The target is a gammaproteobacterial protein annotated as an acyl-CoA dehydrogenase, possibly just one domain of it. Its site is a patch of strands and adjoining loops, approached here by a helical minibinder of 93 residues.

Target sequence: MNRKLLALLMTAITLPVAAEQYVKPGAVLTLHPGKGNAEFNINASTGDGSGVCNMEGTAQQIAAGESQKRRWVWNDNTSQCVAVVSELKNGKASVMTRGCEGYCGISAAGTMDGLFNKQ

Starting binder: DEEDDEELEEFYEEQLAKNGGLGGFYLAAAGLLERFRAAPSARARQRVRRVFLRVVARAADKFADDEEFWRMVMGFIALFNLEEREARRREQQ

The two are predicted to dock like this:
């Protein structure tokens, strides 16, 4: 009890929080939920590859709606860009962006939005 | 008298419940902007901004498909960003 339990207590073994990946055609959401926030990264492209979006940040956790397990909101604090990322109870993720075209090539606007399936 | 995030959020959530249209959201957001302008410190401004984003997310449960709603949200964010820059400039003097 004493030596083995003390070693376990003194070495707080925390399992690494694995990044969760969600995908839809042309886009990948990587999500790292934390305490009260989540780090996220969205990479998206047009079907022909002519345009891309790249956006990342640390989103603030907010109250979830009825169909949602967890939900976060993000603003980049320098523009009007707003992103809402939701973990849904059905296992999918949802991304909604407004005013975030500055993170995209002109042809790629809108490619970050929609329903993503968990990998 | 110190307001915490939860008390301020609850107050504006009640305002949204009483006036469920976009006008109610506008009034709530305008009220939060006034509190932001009156905030005595950067910490207090940050609290008001956090509450605003929470109010936006709750309103989005109703208005997510309404482009006028999102134009309001983006407009208020631009105003918060402007006010933050002006507040920081005054504090540097």
């Amino acid at each position: 009890m004493n030596r083995k339990l003390l070693a376990l207590l003194m070495t707080a073994i925390t399992l690494p929080v694995a990044a969760e990946q969600y995908v839809k055609p042309g886009a990948v959401l990587t999500l790292h939920p934390g305490k009260g926030n989540a780090e996220f990264n969205i990479n998206a492209s047009t079907g022909d590859g002519s345009g891309v979006c790249n956006m990342e940040g640390t989103a603030q956790q907010i109250a979830a709606g009825e169909s949602q397990k967890r939900r976060w909101v993000w603003n980049d604090n320098t523009s009007q860009c707003v992103a809402v990322v939701s973990e849904l109870k059905n296992g999918k993720a949802s991304v909604m962006t407004r005013g975030c075209e500055g993170y995209c090539g002109i042809s790629a606007a809108g490619t970050m939005d929609g329903l993503f399936n968990k990998q | 008298d110190e307001e915490d995030d939860e008390e301020l959020e609850e107050f504006y959530e009640e305002q949204l419940a009483k006036n469920g249209g976009l006008g109610g959201f506008y009034l709530a957001a305008a009220g939060l902007l006034e509190r932001f302008r009156a905030a005595p410190s950067a910490r207090a401004r940050q609290r008001v901004r956090r509450v605003f984003l929470r109010v936006v997310a709750r309103a989005a449960d109703k208005f997510a498909d309404d482009e006028e709603f999102w134009r309001m949200v983006m407009g208020f964010i631009a105003l918060f960003n402007l006010e933050e820059r002006e507040a920081r400039r005054r504090e540097q003097q």

The target offers nonpolar side chains at I62, V73, V82, V84 and M96, positive charges at R71 and R98, and polar groups at Q60 and from N75 to Q80. The binder meets them mainly with its third and fourth helices. Every structure and outcome here is a computer prediction, with nothing measured in a lab. Each mutant is made from, and compared with, the running best, initially the starting binder.

Problem. In the binder's fourth helix, A78 rests against target Q80. What does A78->V do?

Solution. Predicted binding is reduced, and the starting binder stays. The mutant cannot be placed reliably on the target. Valine branches close to the backbone and may be awkward beside Q80 in this particular arrangement.

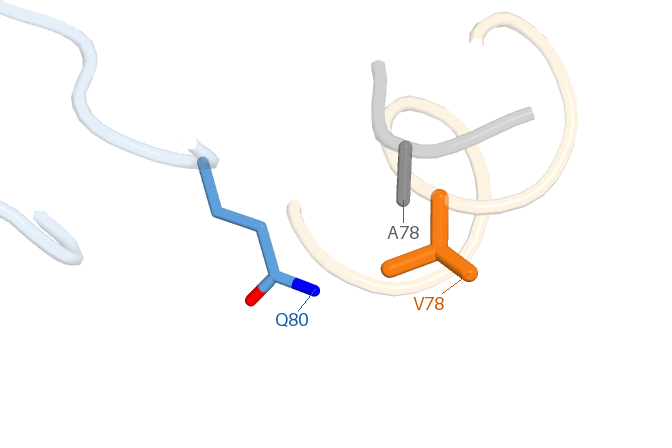
Binder A78->V beside target Q80, with the old side chain gray, the new one orange and target residues blue. Only one of the repeated predictions is pictured each time, with dashes for its possible hydrogen bonds; only those that persist from model to model count as bonds in the text.

Problem. Binder R58, in the third helix, grazes target A63, while M74, in the fourth, lies against target Q80 and hydrogen-bonds to it through the binder backbone. How does R58->K + M74->H fare?

Solution. It comes out ahead in the prediction, and both mutations are kept. H74 preserves the old contacts, adds a hydrogen bond to the backbone of target Q80 and reaches target R98, which also gains a salt bridge from binder D65. K58 remains peripheral. Histidine's ability to both pack and hydrogen-bond may suit this polar edge, though neither mutation is tested alone.

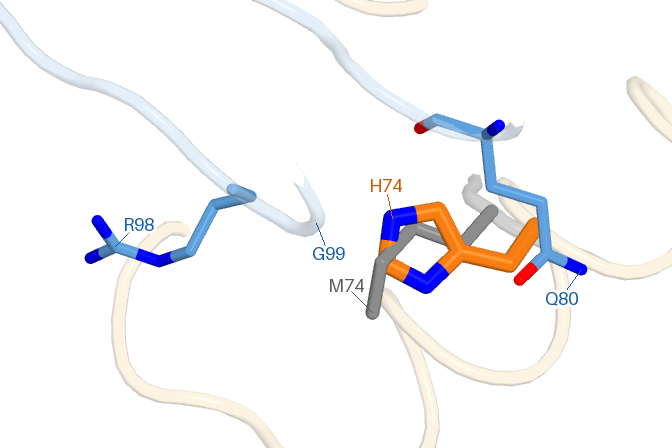
Binder M74->H with target Q80, R98 and G99.

Problem. The backbone of binder loop residue A64 hydrogen-bonds to target R98. Binder I77 contacts target N75 and Q80, and A78 now only brushes Q80. What follows from A64->E + I77->V + A78->M?

Solution. Predicted binding is greatly reduced, so all three are dropped. No dependable complex emerges. Shortening residue 77 or enlarging its neighbour could spoil the fit, but the blame cannot be assigned.

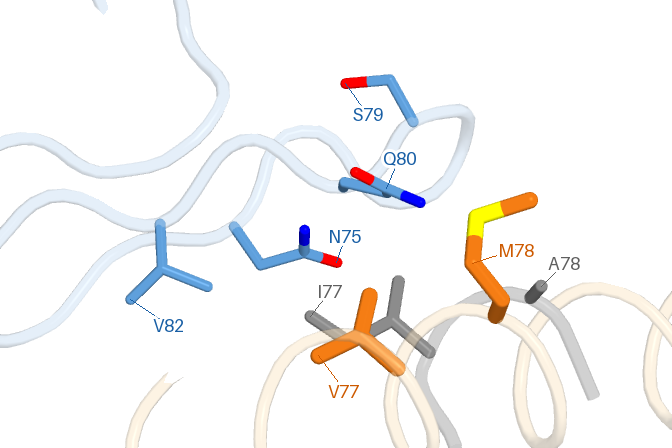
Binder I77->V + A78->M with target N75, S79, Q80 and V82.

Problem. Binder I77 sits in the fourth helix against target N75 and Q80. What is the effect of I77->L?

Solution. The mutation is expected to help and joins the running best. Leucine touches the same two residues, while binder N81 gains packing against target T78. Since the side chains are equal in size, shape or leucine's greater preference for helices probably explains the gain.

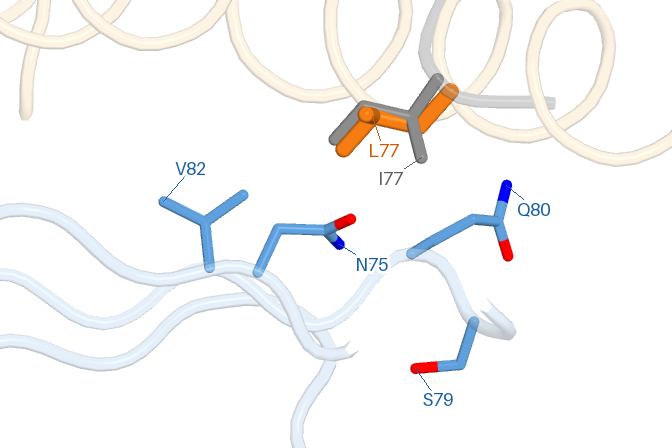
Binder I77->L among target N75, S79, Q80 and V82.

Problem. In the binder's third helix, Q46 skims target N77 and D61 forms a salt bridge with target R71. How does Q46->Y + D61->W compare?

Solution. It falls far behind in the prediction and is discarded, with no trustworthy placement on the target. Replacing the charged partner of R71 with a bulky neutral ring is the likelier cause, although the tyrosine may contribute.

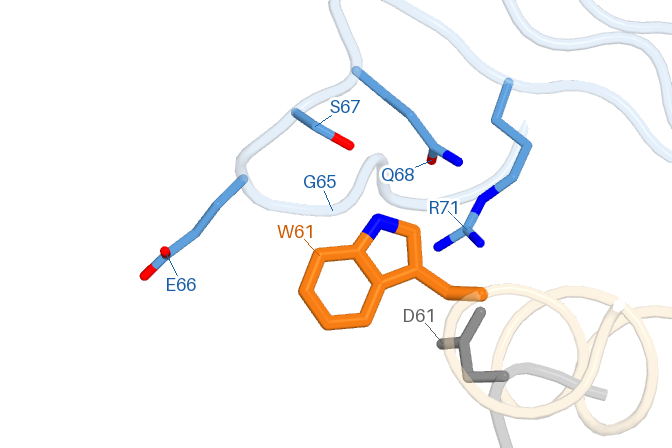
Binder D61->W near target G65, E66, S67, Q68 and R71.

Problem. Binder N81, in the fourth helix, touches target T78 and hydrogen-bonds to the backbone of T78 and S79. What happens with N81->D?

Solution. The change is predicted to weaken binding, so asparagine stays. D81 holds no lasting contact, and binder R49, R50 and H74 each lose an interaction. Aspartate lacks the amide that donates hydrogen bonds, which probably makes it a poor partner for this loop.

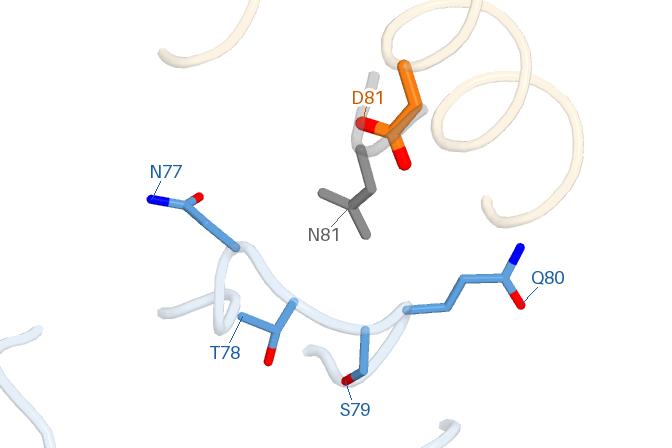
Binder N81->D beside target N77, T78, S79 and Q80.

Problem. Binder L77 leans on target N75 and Q80. What does L77->F bring?

Solution. Predicted binding is reduced, and leucine is retained. The ring keeps both contacts and adds target V82, but binder N81 loses its packing on target T78 and its hydrogen bond to S79. The extra bulk seems to buy one contact at the expense of others nearby.

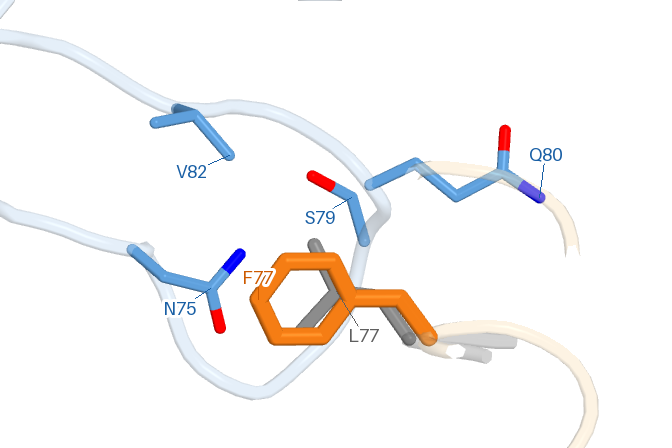
Binder L77->F with target N75, S79, Q80 and V82.

Problem. Binder Q46 lightly touches target N77, D61 pairs with target R71, and W70, in the fourth helix, covers target V82, M96 and R98. What is expected of Q46->T + D61->T + W70->V?

Solution. It is expected to hurt badly and is rejected. No reliable bound arrangement is found. Threonine cannot form the salt bridge and valine cannot span tryptophan's surface, so either loss, or both, could be responsible.

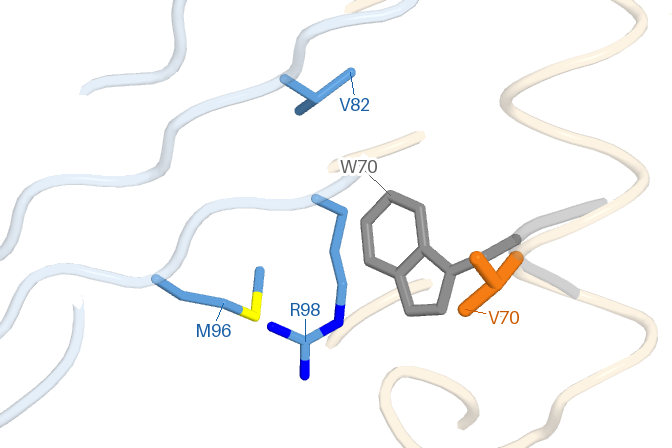
Binder W70->V, laid onto the earlier design's pose, with target V82, M96 and R98.

Problem. Binder A57, in the third helix, presses against target V73. How does A57->G turn out?

Solution. Predicted binding is improved, and glycine is carried forward. It only grazes target I62, R71 and V73, but binder R49 gains a hydrogen bond to target N77, and R54 gains contact with target Q60. Glycine usually costs helix stability, yet removing the methyl group may let this helix settle more comfortably.

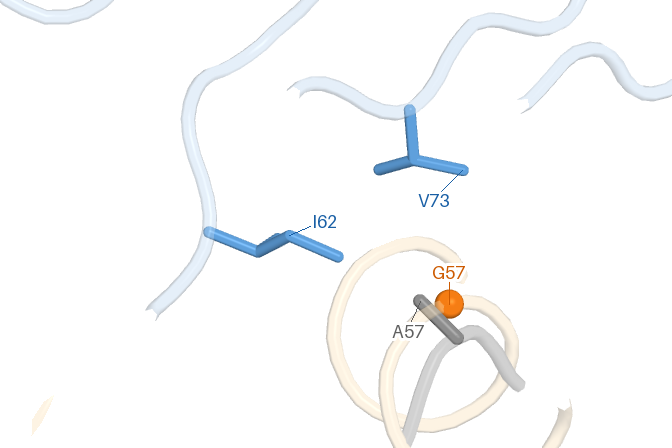
Binder A57->G facing target I62 and V73.

Problem. Binder L53, also in the third helix, lies across target V73, W74 and N75. What does L53->T do?

Solution. Predicted binding is essentially unchanged, and the running best keeps leucine. Threonine still touches V73 and W74, though binder R49 loses its hydrogen bond to target N77, and binder D65 its salt bridge with target R98. A smaller side chain appears tolerable here.

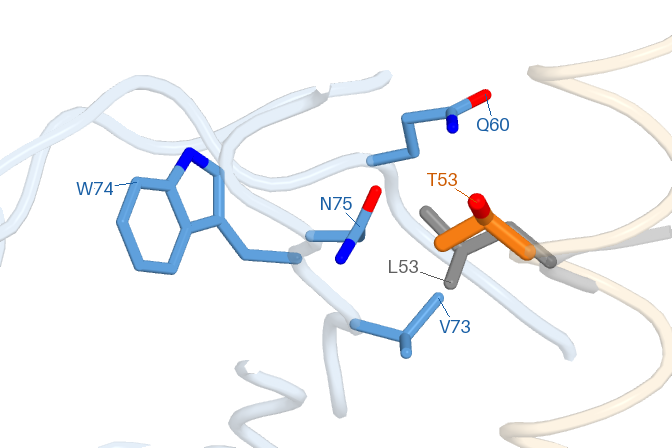
Binder L53->T with target Q60, V73, W74 and N75.

Problem. With binder L53 still on target V73, W74 and N75, what about L53->F?

Solution. This mutant comes out far behind in the prediction and is set aside. It has no credible docked position. Given that threonine is tolerated, the likely trouble is too little room for a rigid aromatic ring.

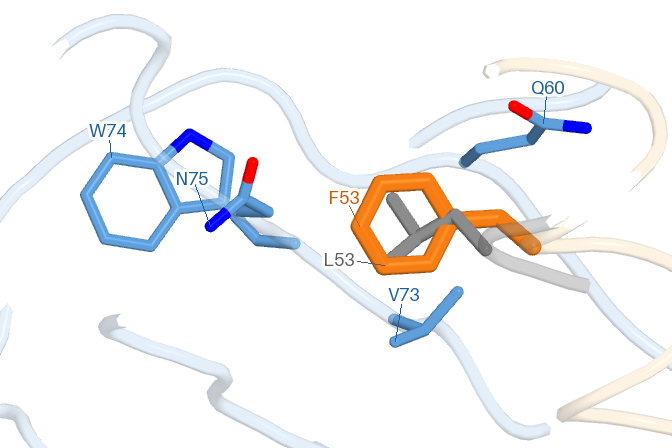
Binder L53->F with target Q60, V73, W74 and N75.

Problem. From the third helix, binder R54 contacts target Q60 and I62 and hydrogen-bonds to the backbone of Q61. How does R54->M fare?

Solution. It is predicted to strengthen binding and is adopted. Methionine keeps only the I62 contact. A flexible nonpolar chain may suit that isoleucine better than a charged one, but the contacts alone do not explain the gain.

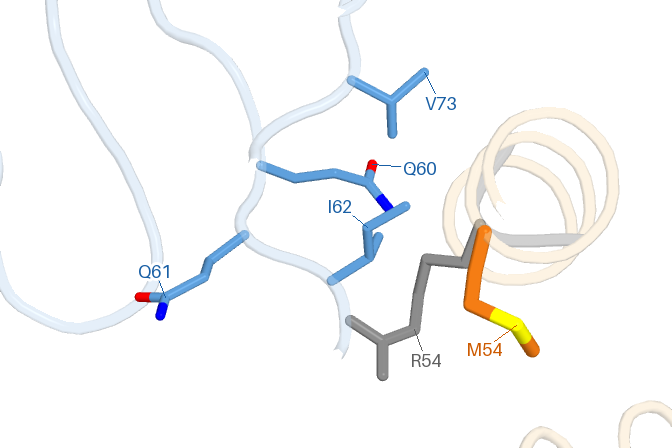
Binder R54->M near target Q60, Q61, I62 and V73.

Problem. Binder N81 now rests on target T78 without its earlier hydrogen bonds. What does N81->D do in this setting?

Solution. Predicted binding is sharply reduced, and asparagine again stays. D81 scarcely reaches target N77, and binder R49 loses its packing there, although K58 gains contacts with target I62 and A63. The repeated setback suggests that the negative charge itself is unwelcome, perhaps because this loop includes target D76.

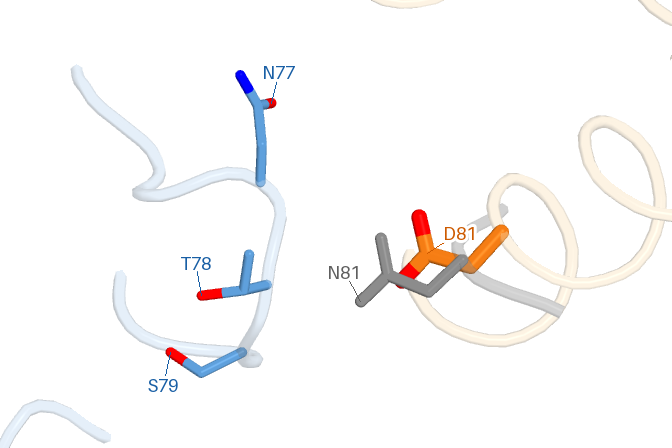
Binder N81->D beside target N77, T78 and S79.

Problem. Binder R49, in the third helix, hydrogen-bonds to target N75 and N77. Binder M54 meets target I62, and A78 brushes target Q80. What results from R49->Q + M54->K + A78->S?

Solution. The combination is expected to hurt greatly and is not kept. The binder shifts, moving L53 from target V73 to Q60 and I62. Q49 hydrogen-bonds to target Q60 and S78 to target N75, while K54 merely skims target A63. Losing methionine's nonpolar contact may matter, but the three effects cannot be separated.

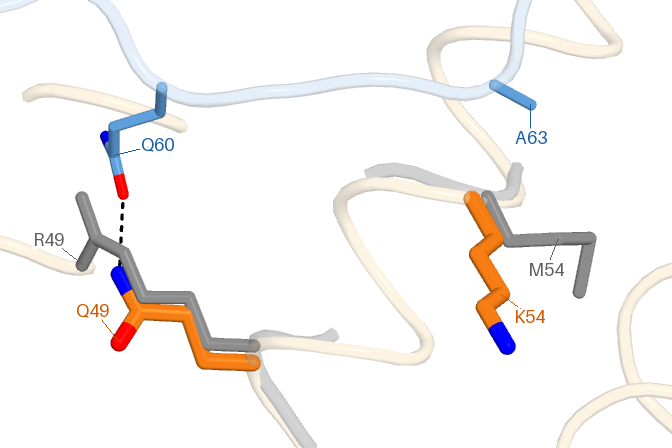
Binder R49->Q + M54->K with target Q60 and A63, the old binder laid onto the new pose.

Problem. Binder A29, in the second helix, has no lasting contact with the target. What does A29->S do?

Solution. Predicted binding is about the same, and alanine stays. Serine does not engage the target either, probably because the position lies away from the interface.

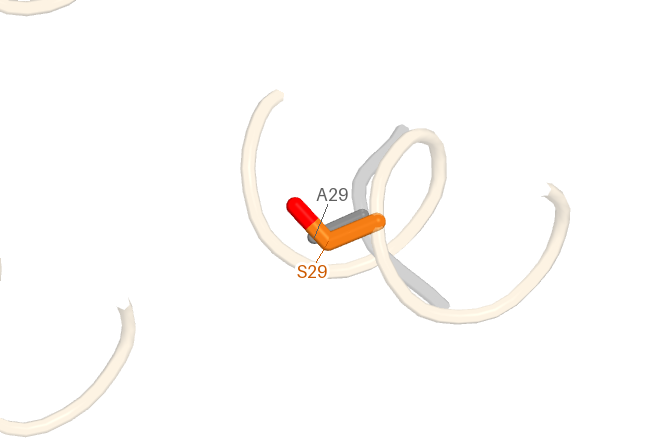
Binder A29->S, with no target residue near enough to draw.

Problem. Binder R49 still bonds to target N75 and N77, while A60, in the third helix, and A78 lightly touch target M96 and Q80 respectively. What results from R49->K + A60->L + A78->V?

Solution. Predicted binding is improved, making this the running best. The binder shifts, with L53 leaving target V73 for Q60 and I62. K49 hydrogen-bonds to target Q60, L60 packs against target R71 and V84, and V78 grazes target N75 and N77. Leucine's added packing plausibly supports the new position, though no mutant isolates it. Valine at 78, unfavorable alone in the starting binder, is acceptable in this company.

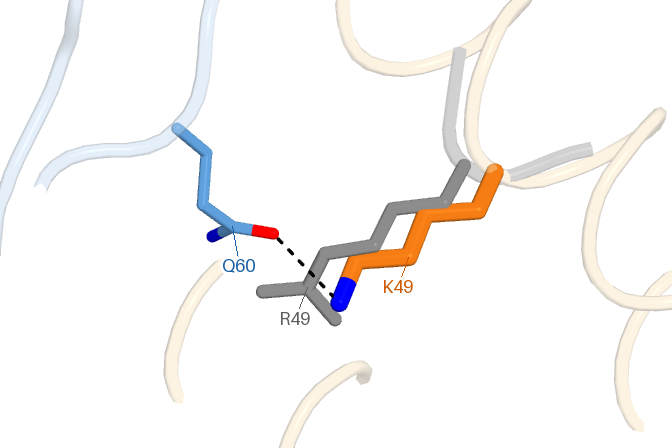
Binder R49->K with target Q60, the old binder laid onto the new pose.

Problem. Binder L53 now contacts target Q60 and I62, and W70 spans target V82, V84, M96 and R98. How does L53->V + W70->F compare?

Solution. It comes out behind in the prediction and is dropped. V53 keeps both contacts and adds a backbone hydrogen bond with target A63. F70 no longer reaches V84. Binder D65 replaces E67 as the salt-bridge partner of target R98, and N81 loses a hydrogen bond to target N77. The smaller ring may cover too little, but valine could share the blame.

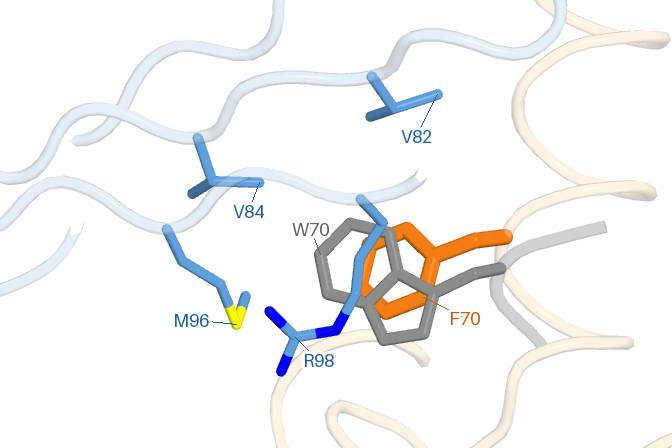
Binder W70->F over target V82, V84, M96 and R98.

The overall best carries R49->K + R54->M + A57->G + R58->K + A60->L + M74->H + I77->L + A78->V. It is far ahead of the start in the prediction, with a confidently modelled interface.

Final binder: DEEDDEELEEFYEEQLAKNGGLGGFYLAAAGLLERFRAAPSARARQRVKRVFLMVVGKALDKFADDEEFWRMVHGFLVLFNLEEREARRREQQ

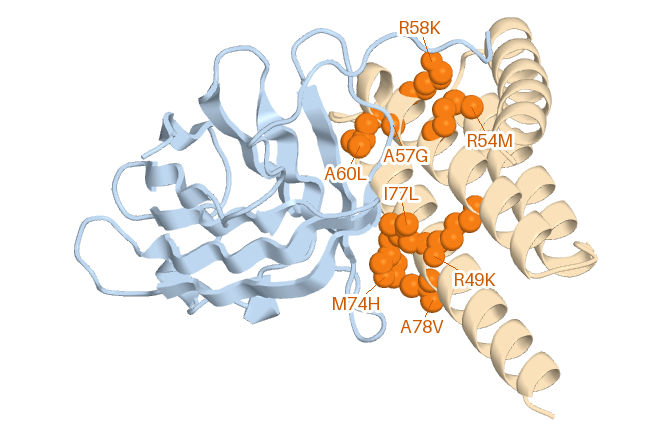
The final complex, with the target pale blue, the binder pale orange and side chains that differ from the start as orange spheres.

The predictions favor a nonpolar centre with polar partners around it. A broad aromatic, binder W70, covers target V82, V84, M96 and R98. Aliphatic side chains extend the packing: L53 and V56 on target I62, L60 on target R71 and V84, and L77 on target V73 and N75. Glycine suits binder position 57, and methionine suits 54.

Around this centre, the binder's acidic D61 and E67 pair with target R71 and R98. Binder K49, H74 and N81 supply hydrogen bonds, respectively to target Q60, the S79 backbone, and N75 and N77. The predictions argue against phenylalanine at binder positions 53 and 77 and aspartate at 81, and, less directly because other mutations accompany them, against replacements of D61 or W70.